How does an antibody hold a small helical protein whose exposed face is mostly greasy, yet edged with charge? The target here is the small subunit of exodeoxyribonuclease 7 from Desulfovibrionaceae, part of an enzyme that degrades single-stranded DNA. The site offers leucine, valine and alanine side chains and one tyrosine along its helices, with glutamate, lysine and arginine close by. A binder must fill the greasy part snugly and satisfy, or at least not offend, the charged rim. Everything below, structures and outcomes alike, is computed by modelling the complex and judging its interface; nothing has been measured.

Target sequence: MTQATPRDTFEARATRLKEVVAALEKPDVPLEEAVALYKEGLTLARDCRQRLEQARHEVELLTREGQPEAAQ

The binder is an antibody Fv, with a heavy-chain domain (VH) and a light-chain domain (VL), each numbered sequentially from its first residue.

Starting binder: VH: QVQLVQSGAEVKKPGASVKVSCKASGYTFIRDTINWVRQATGQGLEWMGGMVPIVQMAGYAQKFQGRVTMTTNTAISTAYMELSSLRSEDTAVYYCVRAKPDFFAPFAGKLKGPWGQGTLVTVSS VL: QSVLTQPPSASGTPGQRVTISCSGSSSNIGRYDVSWYQQLPGTAPKLLIYSNNKRPSGVPDRFSGSKSGTSASLAIGGLQSEDEADYYCAAADGSDTDARVFGGGTRLTVL

Modelled complex:
């Protein structure tokens, strides 16, 4: 398996998610294909959301000044 | 023509349950989501949850977790919303509405309509 | 609770331009597209604007939407008596399982 940076993986998954949406918008998608596309879309969206949350946390930590992270 | 037709008005006592039906026609039912939104008399719109027929999954607003169940019968293109442990503040018009897929808000989707005509549920002792 | 804030009422005279504001947060309007719904008295809501500023087929071009930061606005130009209705903004909200949230609604009166 080739290594990919988190950014490269995110952009590829976001692009594929757009393709999945476009494919599902077509009127004559067979049922089994539509189910598979929908499941793929849910997985891609979950992965994208996780990476966005991770990036926001990293930016937030980098922008904090003089205040260490509280232990929880 | 895309159409959502709901079951008729209901009168319930506190503690009972109600099940509202929503029959869809004019589009491929399984392809889109069905959302449920309610409106108490003279009040605003409140999202209750959404149902994704293609994968038979539902997501609910936190306020209704544990009291609401959303289901479909895809063979007859019909969605159902059941609300249990009814209280007087549940008196409202209940709407079903078609939504387009949105994987970043999969149960809400994008509410496009049409909306059903609404079902008045009255909860009184 | 309503997470999106709208003025409870607005008014105008025929031919005027009226705007209705919708104020949210970074978890909703700042992140997701805004839609607007018109509800005529005694009827179900109808989609008026989607994707911040797009009109579905059949909605007159005197209705327009915009979004800036965590706020959105609906503008109604050339106001007509038939525009007297309740107007709701809506968006998804990522702070609660991507639930949909609505504004409290704005009752528009045409004087």
């Amino acid at each position: 398996m080739t290594q990919a940076t988190p950014r490269d993986t995110f952009e590829a998954r976001a692009t594929r998610l757009k393709e999945v949406v476009a494919a599902l918008e077509k009127p004559d998608v067979p049922l089994e294909e539509a189910v598979a596309l929908y499941k793929e879309g849910l997985t891609l969206a979950r992965d994208c959301r996780q990476r966005l949350e991770q990036a926001r946390h990293e930016v937030e930590l980098l922008t904090r000044e003089g205040q260490p992270e509280a232990a929880q | 023509q895309v159409q959502l037709v709901q079951s008729g008005a209901e009168v319930k006592k506190p503690g009972a349950s109600v099940k509202v039906s929503c029959k869809a026609s004019g589009y491929t039912f399984i392809r889109d989501t069905i959302n449920w939104v309610r409106q108490a008399t003279g009040q605003g719109l409140e999202w209750m949850g959404g149902m994704v027929p293609i994968v038979q999954m539902a997501g609910y607003a936190q306020k209704f977790q544990g009291r609401v169940t959303m289901t479909t019968n895809t063979a007859i293109s019909t969605a159902y919303m059941e609300l249990s442990s009814l209280r007087s503040e549940d008196t409202a018009v209940y709407y079903c509405v078609r939504a387009k897929p949105d994987f970043f808000a999969p149960f809400a989707g994008k509410l496009k309509g049409p909306w059903g005509q609404g079902t008045l549920v009255t909860v009184s002792s | 609770q309503s997470v999106l804030t709208q003025p409870p009422s607005a008014s105008g005279t025929p031919g005027q331009r009226v705007t209705i504001s919708c104020s949210g947060s970074s978890s909703n309007i700042g992140r997701y597209d805004v839609s607007w719904y018109q509800q005529l008295p005694g009827t179900a809501p109808k989609l008026l604007i989607y994707s911040n500023n797009k009109r579905p087929s059949g909605v007159p071009d005197r209705f327009s939407g915009s979004k800036s930061g965590t706020s959105a606005s609906l503008a109604i130009g050339g106001l007509q008596s038939e525009d007297e209705a309740d107007y709701y903004c809506a968006a998804a909200d990522g702070s609660d399982t991507d639930a949909r949230v609505f504004g409290g609604g704005t009752r528009l009166t045409v004087l």

In the starting model, VH does nearly all the work. Phe103 sits among target Leu17, Val20, Val21, Leu24, Tyr38, Gly41 and Leu42, while Phe104 rests against Leu17, Ala45 and Cys48. Ile54 covers Ala34, Val35 and Tyr38; Val52 and Pro101 also meet Tyr38, Val55 lies on Lys39, and Pro106 touches Leu42. This design is the first reference. Each round alters the current reference, which is replaced only when a variant ranks above it.

The first round puts lysine in place of VH Arg31, which grazes target Leu24, Glu25, Lys26 and Pro27, and histidine in place of VH Phe103, the residue at the centre of the greasy patch. Together these replacements are predicted to weaken binding, and the reference stands. The model does not place the variant reliably, so no new contacts can be read. Histidine is more polar than phenylalanine, which probably suits this nonpolar setting less well.

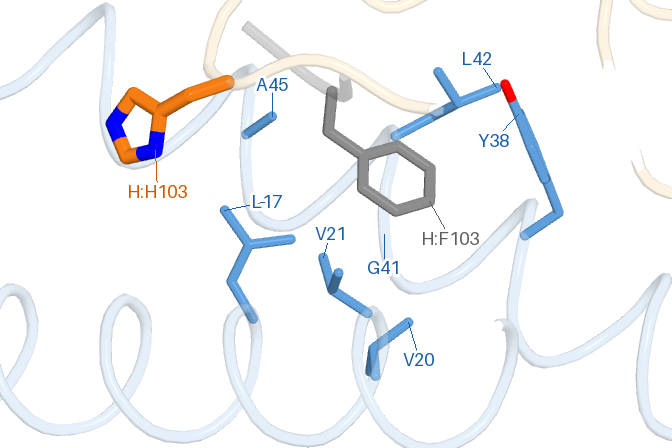
Histidine in place of VH Phe103 (old side chain gray, new one orange), laid onto the earlier pose beside target Leu17, Val20, Val21, Tyr38, Gly41, Leu42 and Ala45 (blue). These views use one predicted model apiece and draw its polar contacts as dashes; the discussion ignores those that don't recur across predictions.

In the next round three changes are made to VH: tyrosine in place of Ile30, which brushes target Leu31; leucine in place of Phe103; and asparagine in place of Phe104, the neighbour of Leu17, Ala45 and Cys48. The predicted outcome for binding is a decline, so the reference is kept. Again the pose is too uncertain to yield contacts. Leucine lacks an aromatic ring and asparagine is polar, so both phenylalanine sites plausibly lose nonpolar cover, though the three effects cannot be separated.

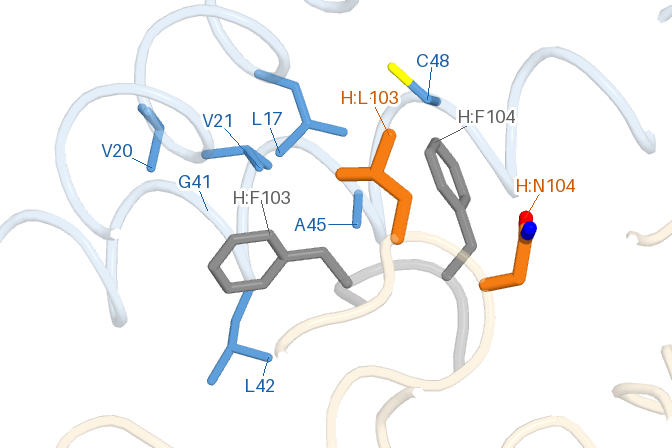
Leucine in place of VH Phe103 and asparagine in place of VH Phe104, laid onto the earlier pose near target Leu17, Val20, Val21, Gly41, Leu42, Ala45 and Cys48.

Now, when it comes to methionine in place of VH Phe103 and isoleucine in place of VH Phe104, both sites stay nonpolar but lose their rings. Binding to the target is predicted to get worse, and the reference is unchanged. No dependable contacts emerge for either new side chain. Greasiness alone may not be enough here; the flat aromatic surface seems to matter too.

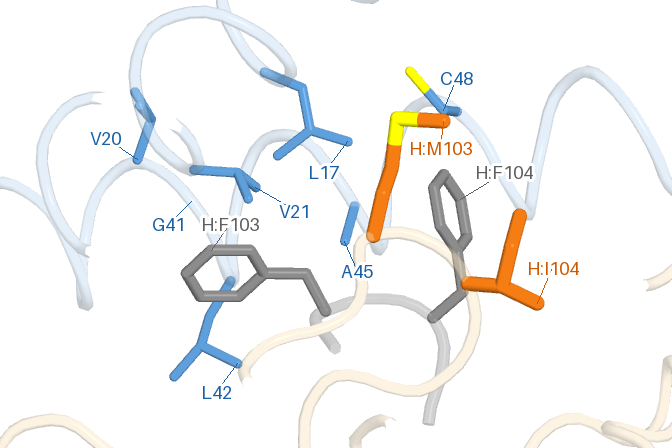
Methionine in place of VH Phe103 and isoleucine in place of VH Phe104, with target Leu17, Val20, Val21, Gly41, Leu42, Ala45 and Cys48.

Another round combines three VH replacements: leucine for Val52, which lies on target Tyr38; tryptophan for Ile54, which covers Ala34, Val35 and Tyr38; and methionine for Phe103. The variant's grip on the target is modelled as looser than before, and the reference remains. Its placement is not trustworthy enough to describe contacts. Tryptophan is much larger than isoleucine and may be too bulky beside Ala34 and Val35, but the change at Phe103 could equally be responsible.

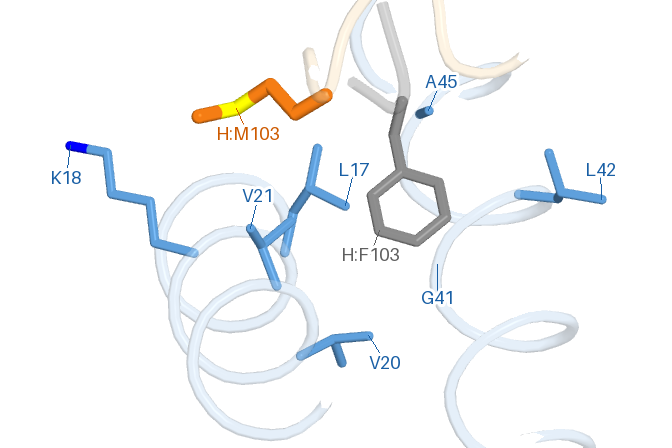
Methionine in place of VH Phe103, with target Leu17, Lys18, Val20, Val21, Gly41, Leu42 and Ala45.

Next come aspartate in place of VH Phe103 and tyrosine in place of VH Pro106, the residue that touches target Leu42. Predicted affinity class for the pair: compromised. The reference is retained, and the variant's contacts cannot be assigned. A negative charge among leucines and valines is a poor chemical match and a likely contributor; the part played by Tyr106 stays open.

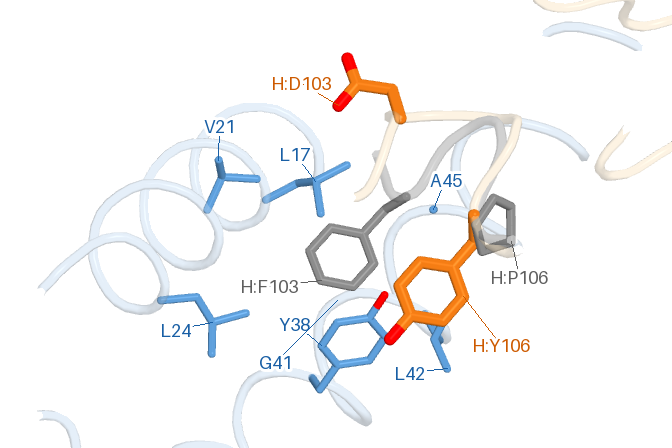
Aspartate in place of VH Phe103 and tyrosine in place of VH Pro106, laid onto the earlier pose near target Leu17, Val21, Leu24, Tyr38, Gly41, Leu42 and Ala45.

This round places tyrosine at VH Asp32, which has no lasting contact with the target, and leucine at VH Ile54. The doubly changed binder is predicted to gain affinity, and it becomes the new reference. Leu54 keeps the contacts with Ala34, Val35 and Tyr38, and Tyr32 acquires none. Elsewhere VH Met57 now reaches Leu42, and VL Arg31 forms a salt bridge with target Glu53. Removing the negative charge of Asp32 near the acidic Glu25 may help, but the contacts do not settle which replacement matters.

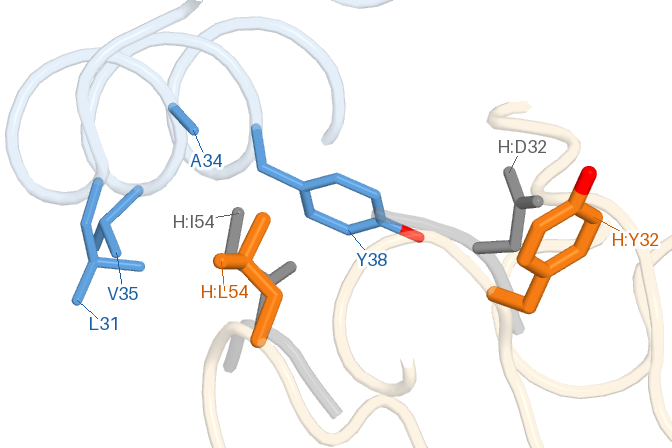
Leucine in place of VH Ile54 and tyrosine in place of VH Asp32, with target Leu31, Ala34, Val35 and Tyr38.

In the following round, valine in place of VH Thr33, which lightly meets target Tyr38, is joined by isoleucine in place of VH Ala105, which has no steady contact. The pair is predicted to improve binding, and the variant is carried forward as the reference. Val33 still meets Tyr38 only lightly, Ile105 remains without a partner, and a salt bridge between VL Asp98 and target Arg49 disappears. The listed contacts therefore do not explain the gain.

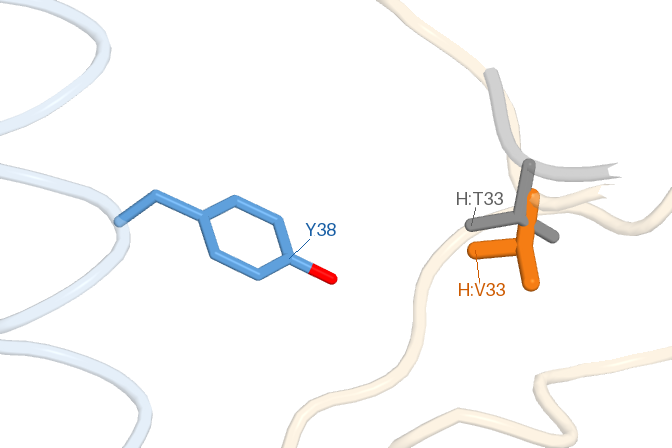
Valine in place of VH Thr33, with target Tyr38.

A change is then made at three positions: phenylalanine in place of VH Leu54, leucine in place of VH Phe103, and threonine in place of VL Arg31, which has no steady contact in the current reference. Phe103 now also makes a hydrogen bond to target Arg49 through its backbone. The predicted outcome for binding is a steep decline, and the reference holds. The new pose is unreliable. Losing the ring at position 103 fits the loss, as does a bulkier residue at 54, but neither is isolated.

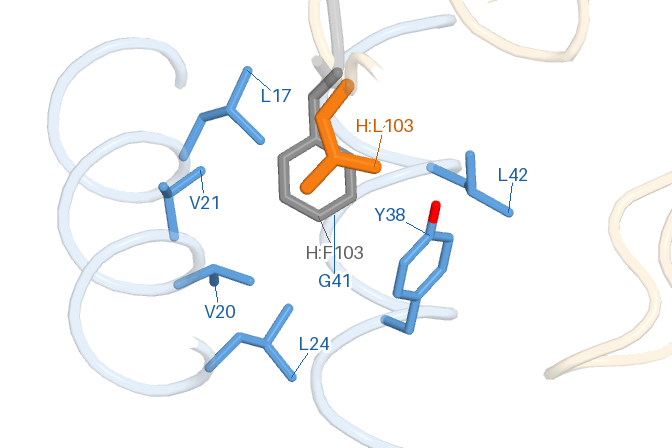
Leucine in place of VH Phe103, with target Leu17, Val20, Val21, Leu24, Tyr38, Gly41 and Leu42.

Now consider isoleucine in place of VH Arg31, phenylalanine in place of VH Pro101, and valine in place of VL Thr97. The arginine side chain hydrogen-bonds to the backbone of target Leu24, Lys26 and Pro27; Pro101 only skims Tyr38, and Thr97 has no steady partner. Binding to the target is predicted to get much worse, leaving the reference in place. No contacts can be read with assurance. Phe101 may simply be too large for its surroundings.

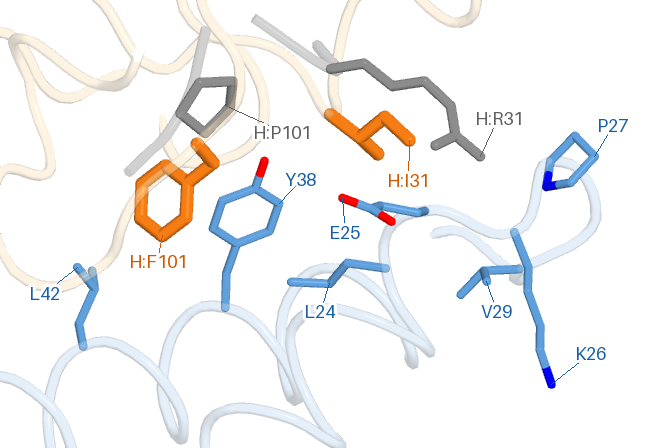
Isoleucine in place of VH Arg31 and phenylalanine in place of VH Pro101, with target Leu24, Glu25, Lys26, Pro27, Val29, Tyr38 and Leu42.

Three replacements follow: phenylalanine for VH Leu54, over Ala34, Val35 and Tyr38; leucine for VH Phe104, against Leu17 and Ala45; and arginine for VL Gly94, which has no steady contact. The variant's predicted grip on the target is far looser than before, so the reference does not change. The interface is again poorly resolved. The extra bulk at 54 and the missing ring at 104 are both plausible causes.

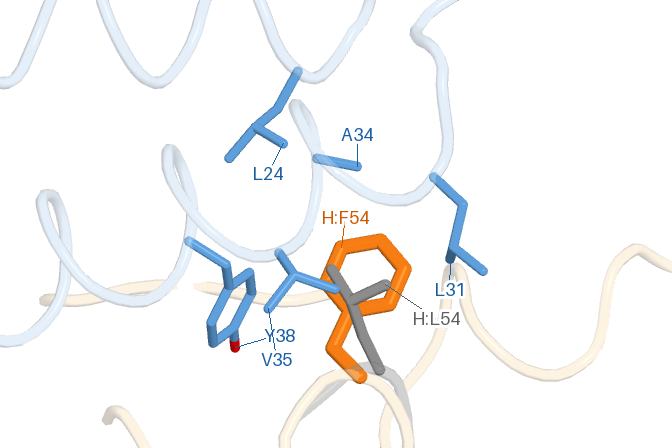
Phenylalanine in place of VH Leu54, laid onto the earlier pose near target Leu24, Leu31, Ala34, Val35 and Tyr38.

The next round changes VH alone: threonine in place of Arg31, with its hydrogen bonds to the target backbone; leucine in place of Val33, beside Tyr38; and tyrosine in place of Phe103. Predicted affinity class for the trio: severely compromised. The reference survives, and the variant's contacts are indeterminate. Tyrosine keeps the ring but adds a polar hydroxyl, which may be unwelcome in so nonpolar a place.

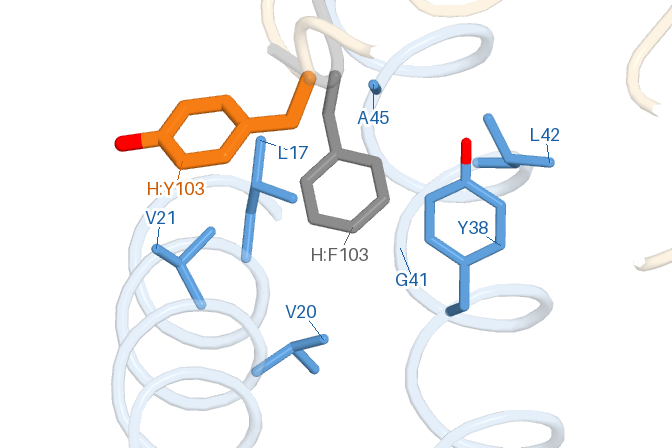
Tyrosine in place of VH Phe103, with target Leu17, Val20, Val21, Tyr38, Gly41, Leu42 and Ala45.

Here leucine replaces VH Arg31, phenylalanine replaces VH Pro101, and glycine replaces VL Arg31, which has no steady contact. The VH arginine still bonds to the backbone of Leu24, Lys26 and Pro27, and Pro101 still just grazes Tyr38. The altered binder is predicted to lose much of its affinity, and the reference is kept. Its pose cannot be trusted in detail. The size of Phe101 is again a reasonable suspect, though not a proven one.

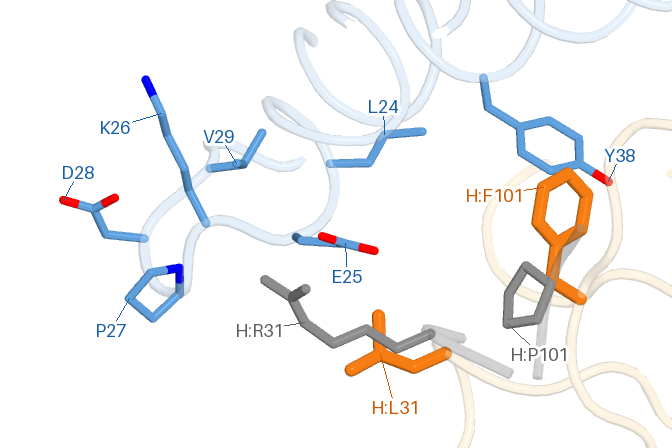
Leucine in place of VH Arg31 and phenylalanine in place of VH Pro101, with target Leu24, Glu25, Lys26, Pro27, Asp28, Val29 and Tyr38.

The same region is altered once more, with glycine in place of VH Arg31, isoleucine in place of VH Pro101, and asparagine in place of VL Thr97. The old contacts are those just described, and Thr97 has none. This set is predicted to improve binding greatly, and it becomes the reference. The binder shifts on the target. Ile101 now lies against Val21 and Tyr38, Gly31 lightly meets Leu24 and Glu25, and Asn97 stays without a steady contact. VH Thr28 touches Lys26 and hydrogen-bonds through its side chain to the backbone of Glu25, while VH Tyr32 reaches Glu25. In exchange, Val55 leaves Val35 and Lys39, and Met57 leaves Leu42. The added nonpolar contact of Ile101 is a likely contributor, but the three replacements arrive together.

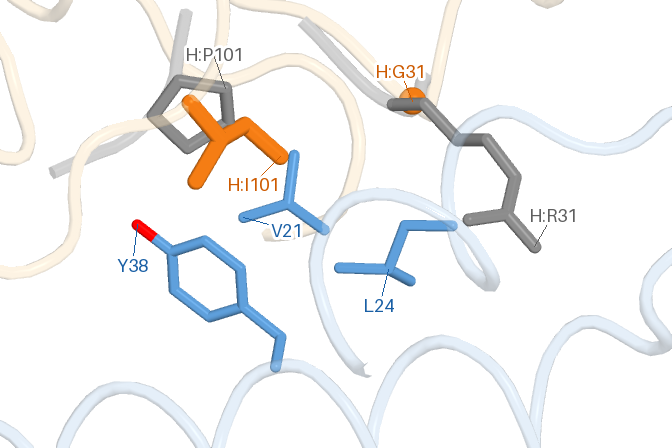
Glycine in place of VH Arg31 and isoleucine in place of VH Pro101, the old binder laid onto the new pose, with target Val21, Leu24 and Tyr38.

A change is made to two VH residues: tyrosine in place of Phe104, which meets Leu17, Ala45 and Cys48 and bonds to Arg49 through its backbone, and tyrosine in place of Pro106, which touches Leu42. The predicted outcome for binding is a marked decline, and the reference stays. Yet most contacts persist: Tyr104 keeps its partners and adds Arg49, and Tyr106 still touches Leu42, though Ile101 loses Val21. The contacts account for little of the drop; the added hydroxyls may fit this nonpolar area poorly.

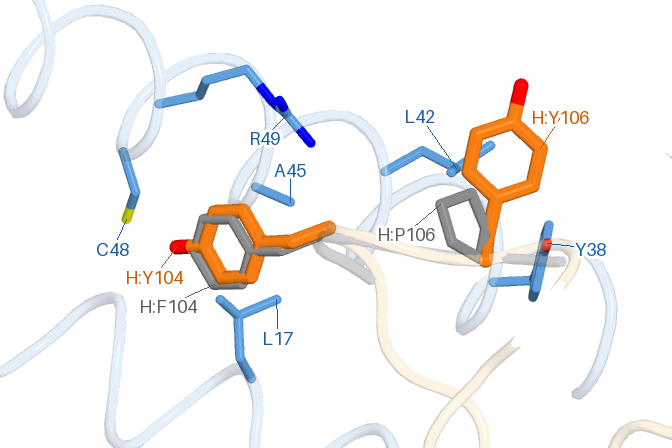
Tyrosine in place of VH Phe104 and of VH Pro106, with target Leu17, Tyr38, Leu42, Ala45, Cys48 and Arg49.

When it comes to lysine in place of VH Gly31, which lightly meets Leu24 and Glu25, and arginine in place of VH Leu54, which covers Ala34, Val35 and Tyr38, binding to the target is predicted to get far worse. The reference is not replaced. Lys31 does lie against Glu25, and the Arg54 side chain hydrogen-bonds to the backbone of Leu24 and Lys26 while touching Leu24 and Ala34. But Thr28 and Tyr32 lose their contacts with Lys26 and Glu25. Putting a charge where leucine covered nonpolar residues probably costs more than the new bonds return.

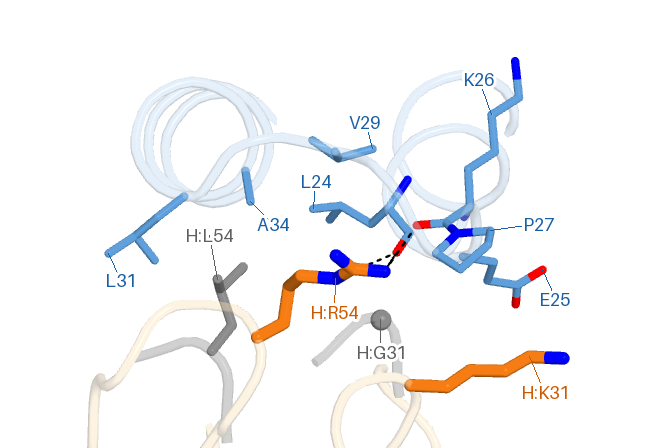
Arginine in place of VH Leu54 and lysine in place of VH Gly31, with target Leu24, Glu25, Lys26, Pro27, Val29, Leu31 and Ala34.

Aspartate in place of VH Tyr32, which rests on target Glu25, is paired with glycine in place of VL Arg100, which has no steady contact. The variant's modelled grip on the target is much looser than before, and the reference persists. Asp32 finds no steady partner, nor does Gly100; Thr28 loses Glu25 and Lys26, and VH Lys100 leaves Val21. Aspartate and Glu25 are both negatively charged, so repulsion is a plausible reason.

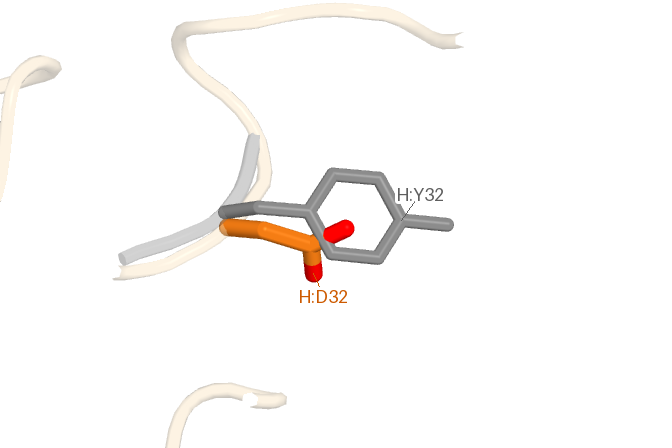
Aspartate in place of VH Tyr32, the old binder laid onto the new pose, with no target residue close enough to be drawn.

A further round sets leucine in place of VH Ile101, which lies against Val21 and Tyr38, and arginine in place of VH Pro106, which touches Leu42. Predicted affinity class: severely compromised, and the reference is left as it was. Leu101 keeps Tyr38 but exchanges Val21 for Leu24, and Arg106 has no steady contact. Losing the nonpolar touch on Leu42 to a charged residue may contribute, alongside the altered contacts at 101.

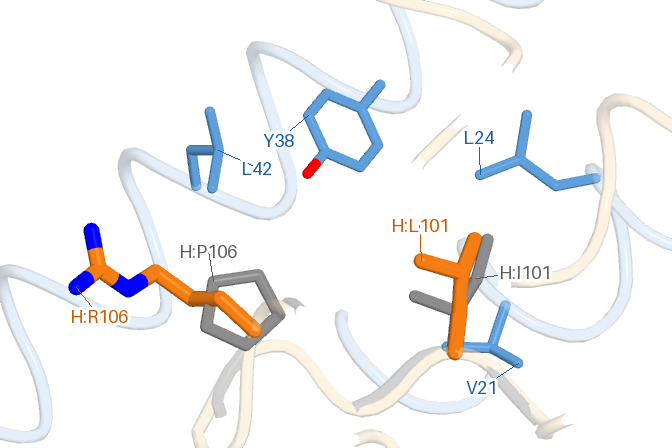
Leucine in place of VH Ile101 and arginine in place of VH Pro106, with target Val21, Leu24, Tyr38 and Leu42.

The best design overall is thus the one that brought in Gly31, Ile101 and VL Asn97, on top of Tyr32, Leu54, Val33 and Ile105. It is predicted to bind far better than the starting binder.

Best binder: VH: QVQLVQSGAEVKKPGASVKVSCKASGYTFIGYVINWVRQATGQGLEWMGGMVPLVQMAGYAQKFQGRVTMTTNTAISTAYMELSSLRSEDTAVYYCVRAKIDFFIPFAGKLKGPWGQGTLVTVSS VL: QSVLTQPPSASGTPGQRVTISCSGSSSNIGRYDVSWYQQLPGTAPKLLIYSNNKRPSGVPDRFSGSKSGTSASLAIGGLQSEDEADYYCAAADGSDNDARVFGGGTRLTVL

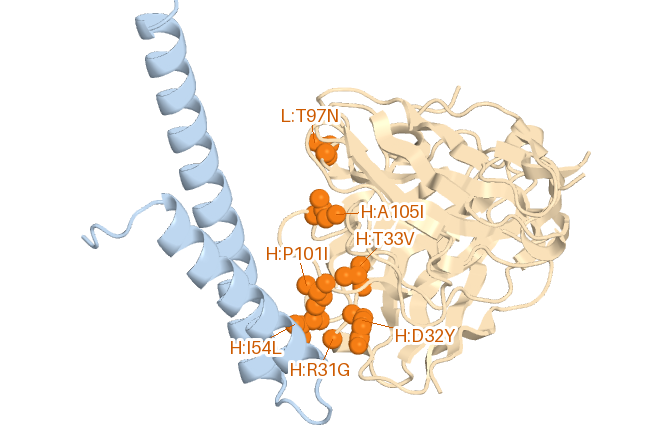
The whole complex, target pale blue and binder pale orange, with the side chains that differ from the starting binder as orange spheres.

What the predictions favor for this target is a nonpolar VH core with a carefully matched rim. Phenylalanine at 103 is the centre: histidine, leucine, methionine, aspartate and tyrosine all accompany declines, although always with other replacements. Phenylalanine at 104 follows the same pattern against asparagine, isoleucine, leucine and tyrosine. Both sites appear to want a ring without added polarity.

Position 54 calls for a mid-sized nonpolar side chain over Ala34, Val35 and Tyr38; leucine serves, while tryptophan, phenylalanine and arginine appear only in weaker variants. At 101, isoleucine is favored, and neither phenylalanine nor leucine substitutes well in the combinations tried. Proline at 106 is best left to touch Leu42, since tyrosine and arginine there both come with losses.

At the rim, Tyr32 is preferred to aspartate in both directions of exchange, in keeping with the negative charge of Glu25. Glycine at 31 accompanies the large gain, and Thr28 and Lys100 can then engage Glu25, the latter through a salt bridge. VL contributes chiefly a salt bridge from Asp98 to Arg49. The things to avoid are charge or extra polarity in the greasy centre, excess bulk at 54 and 101, and negative charge facing Glu25. Because the replacements came in groups, each of these lessons is a well-supported lean rather than a proven rule.